Interviewer: How does a small helical protein grip a surface made largely of loops, where oily side chains lie among charged and polar ones? That is the problem this site on TssJ, a type VI secretion system lipoprotein from Gammaproteobacteria, poses for a 73-residue minibinder.

The target sequence is: MKTHSLLLYLFAALLLLSGCAGKPVDEWTGHIEPEYKKLDKQAKWEWQPASNQWQYQDVEWIPPHLPAGSTLYEPRSIAIHLKADPKLNAQLGEPRTLLLKFIQMSNPAELDNYRHSSFRLADLMAADSKQLAPDFLREGRVILSPDETKVLVFDRVKGAAYLAIFAGYFQMTNDASVRVLPIPAVTGRTLAYENKKRWWWPFARQPFKDSAVSPAGEAARLKVWLEIGEERISSLRARAF

The starting binder is: MSASNISLAPLTRYLRFMLSQVSLDDLDLTEEEKARLRRAARGESLSSASDEEKEKFKRAFFKAYDQFMEKLA

Predicted starting complex, target first:
Amino acid sequence: MKTHSLLLYLFAALLLLSGCAGKPVDEWTGHIEPEYKKLDKQAKWEWQPASNQWQYQDVEWIPPHLPAGSTLYEPRSIAIHLKADPKLNAQLGEPRTLLLKFIQMSNPAELDNYRHSSFRLADLMAADSKQLAPDFLREGRVILSPDETKVLVFDRVKGAAYLAIFAGYFQMTNDASVRVLPIPAVTGRTLAYENKKRWWWPFARQPFKDSAVSPAGEAARLKVWLEIGEERISSLRARAF
Amino acid sequence: MSASNISLAPLTRYLRFMLSQVSLDDLDLTEEEKARLRRAARGESLSSASDEEKEKFKRAFFKAYDQFMEKLA
């Protein structure tokens, strides 16, 4: 951990200052940060892995689509709970650490050039994602240890409409190692920040500021629960708010 | 590839990835271990190697892998 980003530390300190010695941002306790607890009760979308579709409030409903490229930047809008199997990436009877890659994409079409071949997936894991396609907007790399539980919080970048997840097993396959999660739209949601506030004081004395709601809606925040098995991603649960 | 033995091709492919990110000289490896990994990365076939040579490669590889992952963390 040695050094969290200054932004993450400032947000964690402000949460603690708001009235109690709450749990640290980087410590997993079965709950994400308090703001994600509130969103969990308000979850509008639940991911259905069997059908690769979002389900809205237990009713099948086709979500509104955001215009291409309309997704705004939003800090701390993707939370991922990771749980590693004790036998994670085992080789020669020994569990091994695993490289995970998360790519935010405006369009996943170019991923088809990689996901169907273990050789091409290895190329993807080795490369800087922006060099592979203009639609691969931001990558995050995470090292996961056997039996580890970890919470990640990412900013959603402008234009991101999909979150792709890659588990860097020694021999990757599309079915075992790759998951793609579209980011659905929600209406009535206030964005966490406005671009014109980039000079505001980092202690965030102002809470997330209300902004004009787009008539087409806004991109949802994501809470993802990801279980990483011995040789495959064993479970993906997700909610969108 | 044989299910009874760990396939070496994926490991060799991953080795080339690791070497694109770090120098073996930055890892705590013996000169024999480094030489063995460099030969494998250049494409020397291990398919006809003895079981002893395959085992030495696997041990060197995983020793390097563990250190590489610590540097990425």

Designer: All structures and binding effects here are computed by a model, not measured. Each variant edits the best binder so far, called the reference, and is compared with it.

Interviewer: Is predicted binding lower or higher after Leu11Ala+Arg13Glu?

Designer: Much lower, the model predicts. In the binder's first helix, Leu11 rests against target Phe170, and Arg13 against target Phe119 and Ala122. The variant has no reliable placement, so lost nonpolar bulk and reversed charge are both only possible causes.

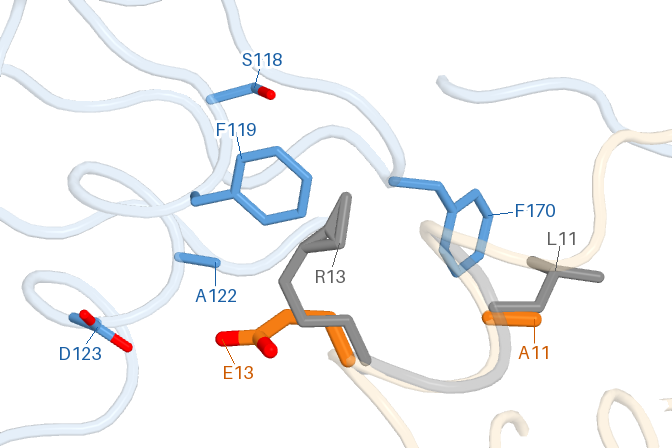
Leu11Ala+Arg13Glu overlaid on the reference pose, with old side chains gray, new ones orange, and target residues, including Phe119, Ala122 and Phe170, blue. Here and below, any dashes link polar atoms that lie close in one sampled model; the text counts only contacts that most of the models share.

Interviewer: Is Leu11Asn+Phe62Asp modelled as a better binder than the reference?

Designer: No, it is predicted to be far poorer. Binder Phe62, in the third helix, nestles among target Gln91, Leu92, Arg96 and Phe170. No dependable complex emerges, but both edits put polar groups where burial is probably costly.

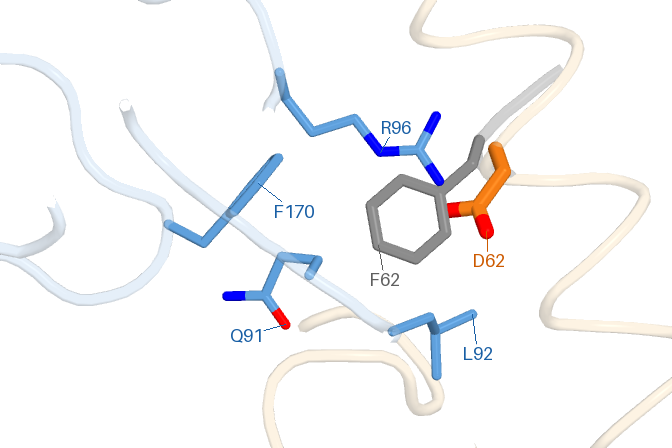
Phe62Asp overlaid on the reference pose beside target Gln91, Leu92, Arg96 and Phe170.

Interviewer: What's the likely effect of Phe61Met+Tyr65Asn?

Designer: A large loss in binding is predicted. Both original rings lean on target Phe170, and binder Tyr65 also hydrogen-bonds to target Asn89 and the Thr97 backbone. The new contacts are uncertain, and either edit could be responsible.

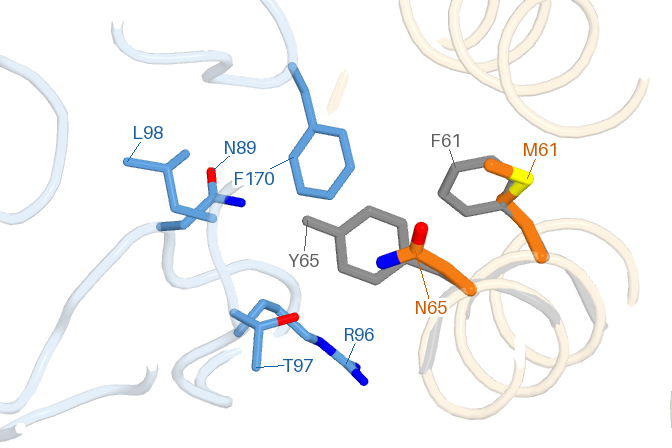
Phe61Met+Tyr65Asn overlaid on the reference pose near target Asn89, Thr97 and Phe170.

Interviewer: Would Tyr14Asn be expected to raise or lower binding?

Designer: Lower it sharply, most likely. Tyr14, in the binder's first helix, lies against target Phe170. The model cannot settle where the variant sits, which suggests this reference relies on that ring.

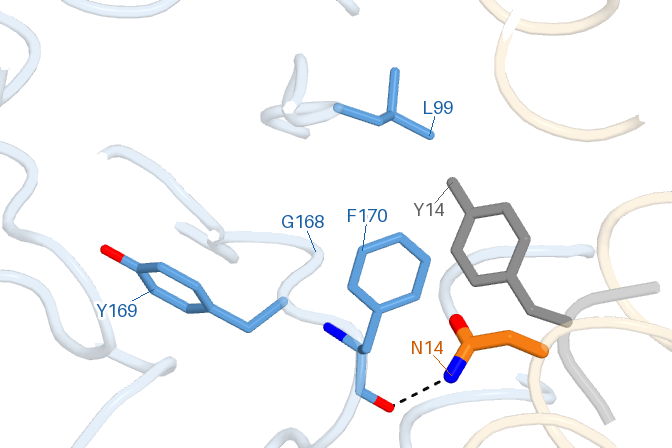
Tyr14Asn with target Leu99, Tyr169 and Phe170.

Interviewer: Is Leu72Ala computed to be a tighter or a looser binder?

Designer: Looser, by prediction. Leu72, at the end of the binder's third helix, touches target Ile143. Alanine may be too short to reach it, though the variant's pose is doubtful.

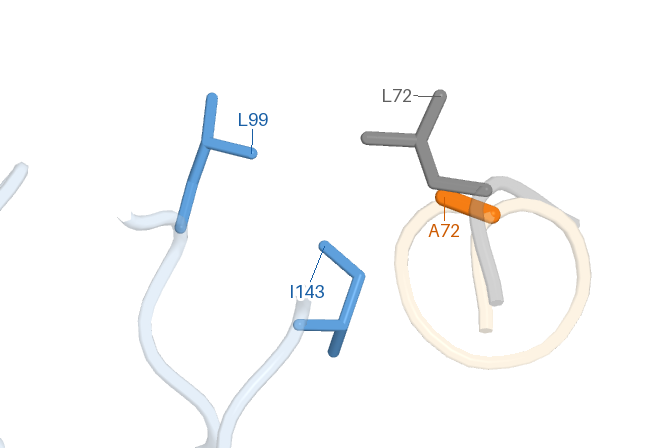
Leu72Ala overlaid on the reference pose near target Leu99 and Ile143.

Interviewer: What is the expected outcome of Gln21Tyr+Phe62Tyr+Asp66Tyr?

Designer: Greatly diminished binding, as modelled. Binder Gln21 only grazes target Ala126 and Arg141, but binder Asp66 forms a salt bridge with target Arg96, which tyrosine cannot keep. A hydroxyl may also crowd the surroundings of binder Phe62. With no trustworthy pose, these remain guesses.

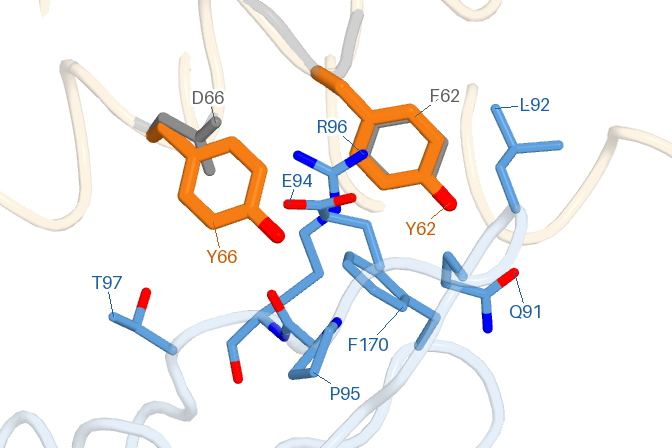
Phe62Tyr+Asp66Tyr overlaid on the reference pose near target Leu92, Arg96 and Phe170.

Interviewer: Is computed binding lower or higher after Tyr65Ile?

Designer: Far lower in the prediction, with no convincing placement. Isoleucine is hydrophobic but lacks tyrosine's reach and hydroxyl. I infer that the ring against target Arg96 and Phe170, the hydrogen bonds, or both matter here.

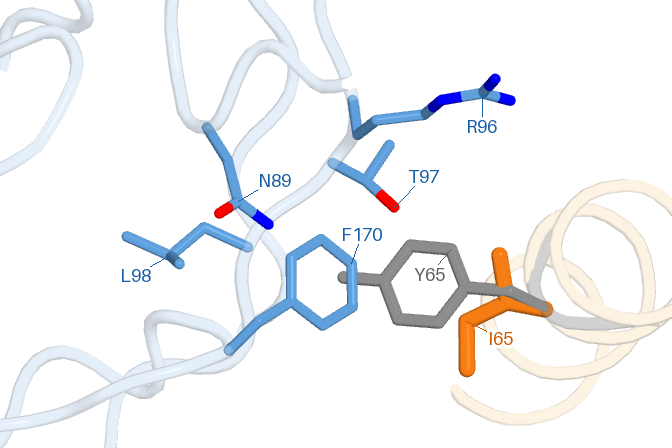
Tyr65Ile overlaid on the reference pose near target Asn89, Arg96, Thr97 and Phe170.

Interviewer: Is Pro10Asp+Thr12Val+Arg13His predicted to make a better binder?

Designer: No, it is modelled on par with the reference, which stays. In the first helix, aspartate touches target Gln171 as proline does, and binder position 12 has no lasting contact either way. Histidine keeps target Phe119 and hydrogen-bonds to its backbone but gives up target Ala122, perhaps an even trade.

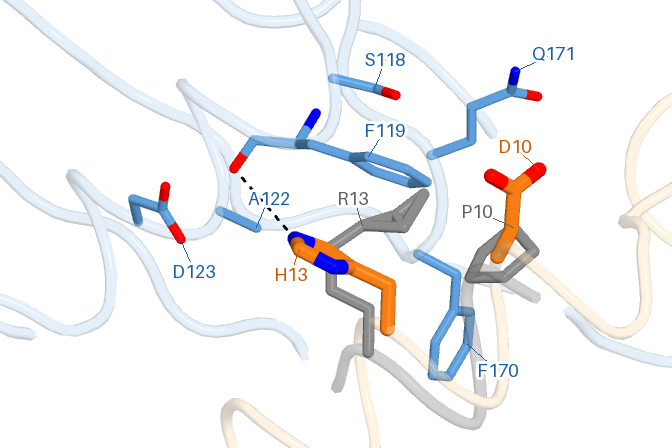
Pro10Asp+Arg13His with target Phe119, Ala122 and Gln171.

Interviewer: What's the likely effect of Ile6Trp+Tyr14Val+Phe17Tyr?

Designer: A predicted loss in binding. The binder's loop residue Ile6 meets target Gln91, its Tyr14 meets target Phe170, and its Phe17 meets target Leu99 and Ala126. All change size or polarity at once, and the unresolved pose cannot tell us which matters.

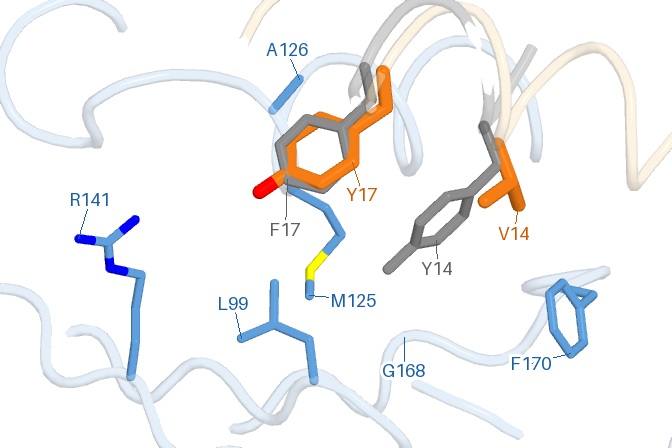
Tyr14Val+Phe17Tyr with target Leu99, Ala126 and Phe170.

Interviewer: Would Pro10Gln+Arg13His+Glu55Met be predicted to raise or lower binding?

Designer: It is expected to raise it greatly, and becomes the reference. Binder Gln10 keeps proline's contact with target Gln171, reaches target Phe119, and hydrogen-bonds to target Ser118 and the Phe170 backbone. Binder His13 stays against target Phe119 and bonds to target Asp123. In the binder's third helix, Met55 meets target Leu92, where glutamate has no steady partner. An amide suits the polar groups and methionine suits leucine, but no edit can take sole credit.

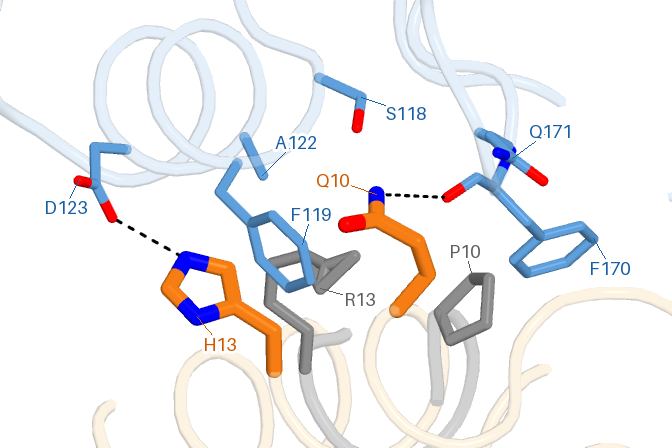
Pro10Gln+Arg13His with target Ser118, Phe119, Asp123, Phe170 and Gln171.

Interviewer: Against that reference, is Met18Ile+Ala73Gln expected to be tighter or looser?

Designer: Tighter, as computed, so both edits carry forward. Binder position 18 makes no steady target contact before or after, and its terminal position 73 touches target Ile143 either way. The contacts don't explain the gain.

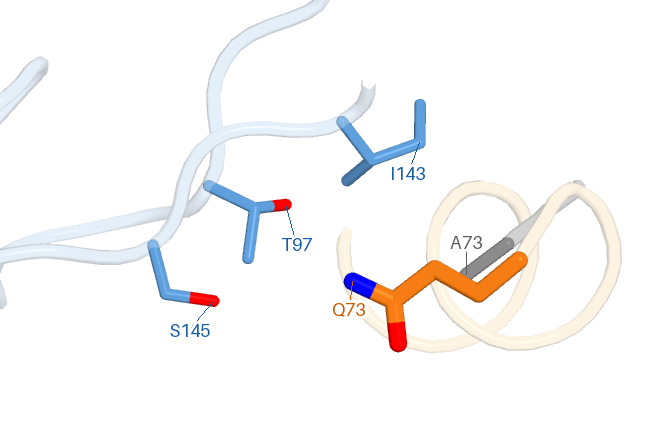
Ala73Gln near target Thr97, Ile143 and Ser145, with the old binder overlaid on the new pose.

Interviewer: What is the expected outcome of Leu72Phe?

Designer: The model predicts diminished binding. Leucine sits against target Ile143, whereas the ring only brushes it. A new hydrogen bond from the binder's Ala3 backbone to target Glu231 apparently doesn't compensate. Since alanine also fares worse here, shape seems to matter more than bulk.

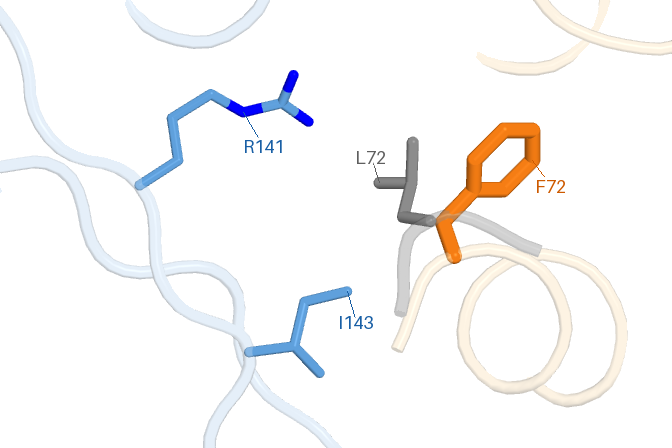
Leu72Phe with target Arg141 and Ile143.

Interviewer: On the current reference, is computed binding lower or higher after Tyr14Asn?

Designer: Higher, the model predicts, and the edit is kept. Asparagine trades ring packing against target Phe170 for a hydrogen bond to its backbone. The binder's Ser7 backbone gains a bond to target Gln171, while binder Leu11 leaves target Phe170. The same edit is modelled as very damaging in the starting design, so the intervening edits plausibly supply enough support to make the ring dispensable.

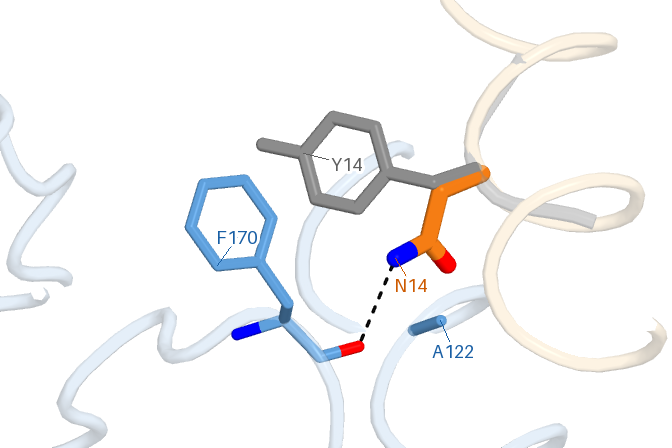
Tyr14Asn with target Ala122 and Phe170.

Interviewer: Is the Phe17Val version expected to be a better binder?

Designer: No, they're predicted to be on par, so binder Phe17 stays. Its ring rests on target Ala126, while valine only skims target Ala122, Asp123 and Ala126, and binder Ala9 loses touch with target Phe119. Those contacts appear to contribute little here.

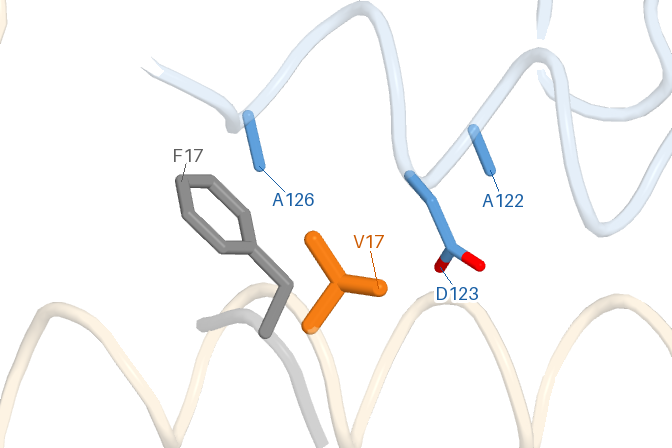
Phe17Val with target Ala122, Asp123 and Ala126.

Interviewer: What's the likely effect of Ser2Thr+Asn14Gln+Arg59Met?

Designer: A loss in binding is expected. Threonine drops the hydrogen bond from the binder's opening loop to target Glu231, and binder His13 loses one to the target's Phe119 backbone. Glutamine keeps the backbone bond to target Phe170 and adds packing there, as does binder Leu11. Binder position 59 hardly reaches target Leu92 either way. The lost bonds may contribute, but this variant cannot separate the edits.

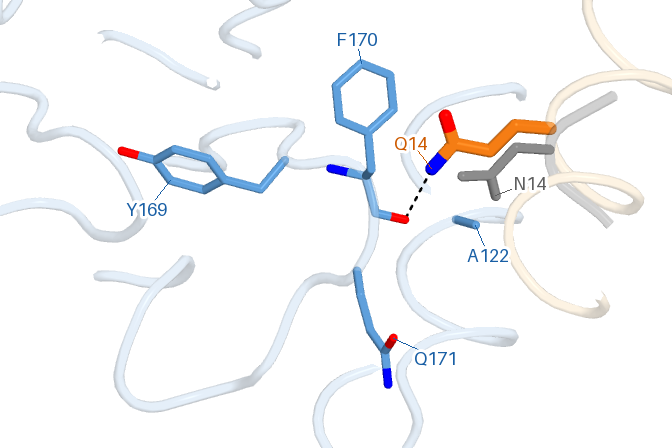
Asn14Gln with target Ala122, Tyr169, Phe170 and Gln171.

Interviewer: Would Asn14Gln alone be expected to raise or lower binding?

Designer: Lower it, most likely. The backbone bond survives, and binder Gln14 and Leu11 both gain contact with target Phe170, so the contacts don't account for the decline. Perhaps the shorter amide makes that bond with less strain.

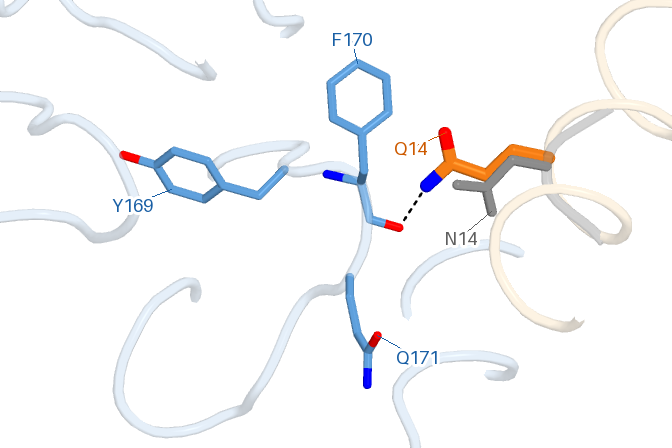
Asn14Gln near target Tyr169, Phe170 and Gln171, with the old binder overlaid on the new pose.

Interviewer: Is Arg59Lys+Phe62Pro+Tyr65Asn modelled as tighter or looser?

Designer: Far looser, by prediction, with no credible pose. Binder Arg59 only grazes target Leu92, but the other edits remove rings that lie against target Phe170. Proline, lacking a backbone amide hydrogen, may also disrupt the third helix.

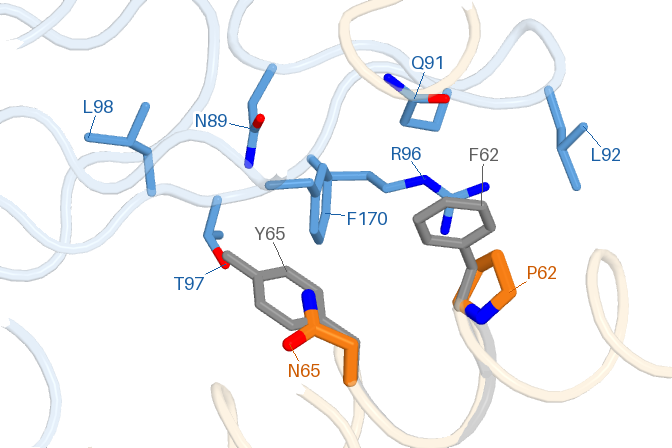
Phe62Pro+Tyr65Asn overlaid on the reference pose near target Leu92, Arg96, Thr97 and Phe170.

Interviewer: Which design comes out best overall?

Designer: The one carrying Pro10Gln+Arg13His+Tyr14Asn+Met18Ile+Glu55Met+Ala73Gln. It is predicted to bind far better than the start, with a confidently modelled interface.

Its sequence is: MSASNISLAQLTHNLRFILSQVSLDDLDLTEEEKARLRRAARGESLSSASDEEKMKFKRAFFKAYDQFMEKLQ

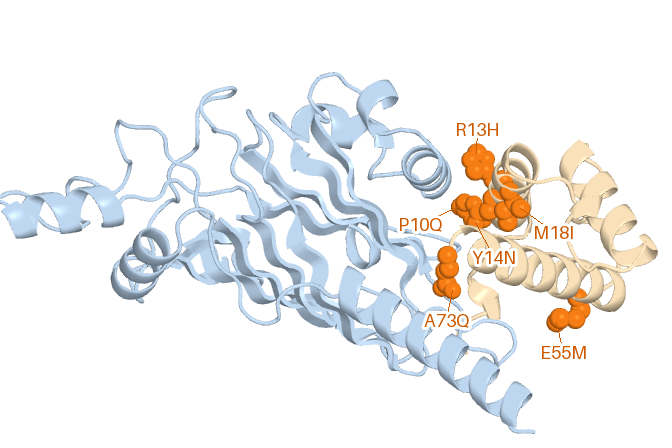
The final complex, with the target pale blue, the binder pale orange, and side chains that differ from the start as orange spheres.

Interviewer: What does this target want from a binder?

Designer: The predictions favor aromatic side chains at binder positions 61, 62 and 65, gathered around target Phe170. The evidence is clearest for Tyr65, which also bonds to the target's Thr97 backbone. On the same helix, they favor leucine at 72 against target Ile143. Methionine at 55 beside target Leu92 and aspartate at 66 opposite target Arg96 also fit, though neither is tested alone.

On the first helix, they favor hydrogen-bonding side chains: glutamine at 10 for target Ser118, histidine at 13 for target Phe119 and Asp123, and asparagine rather than glutamine at 14 for the target's Phe170 backbone. Binder position 17 tolerates valine.

They argue against stripping the third helix of its rings, putting alanine or phenylalanine at 72, or giving up the binder's Tyr14 before the rest of the interface can support the change.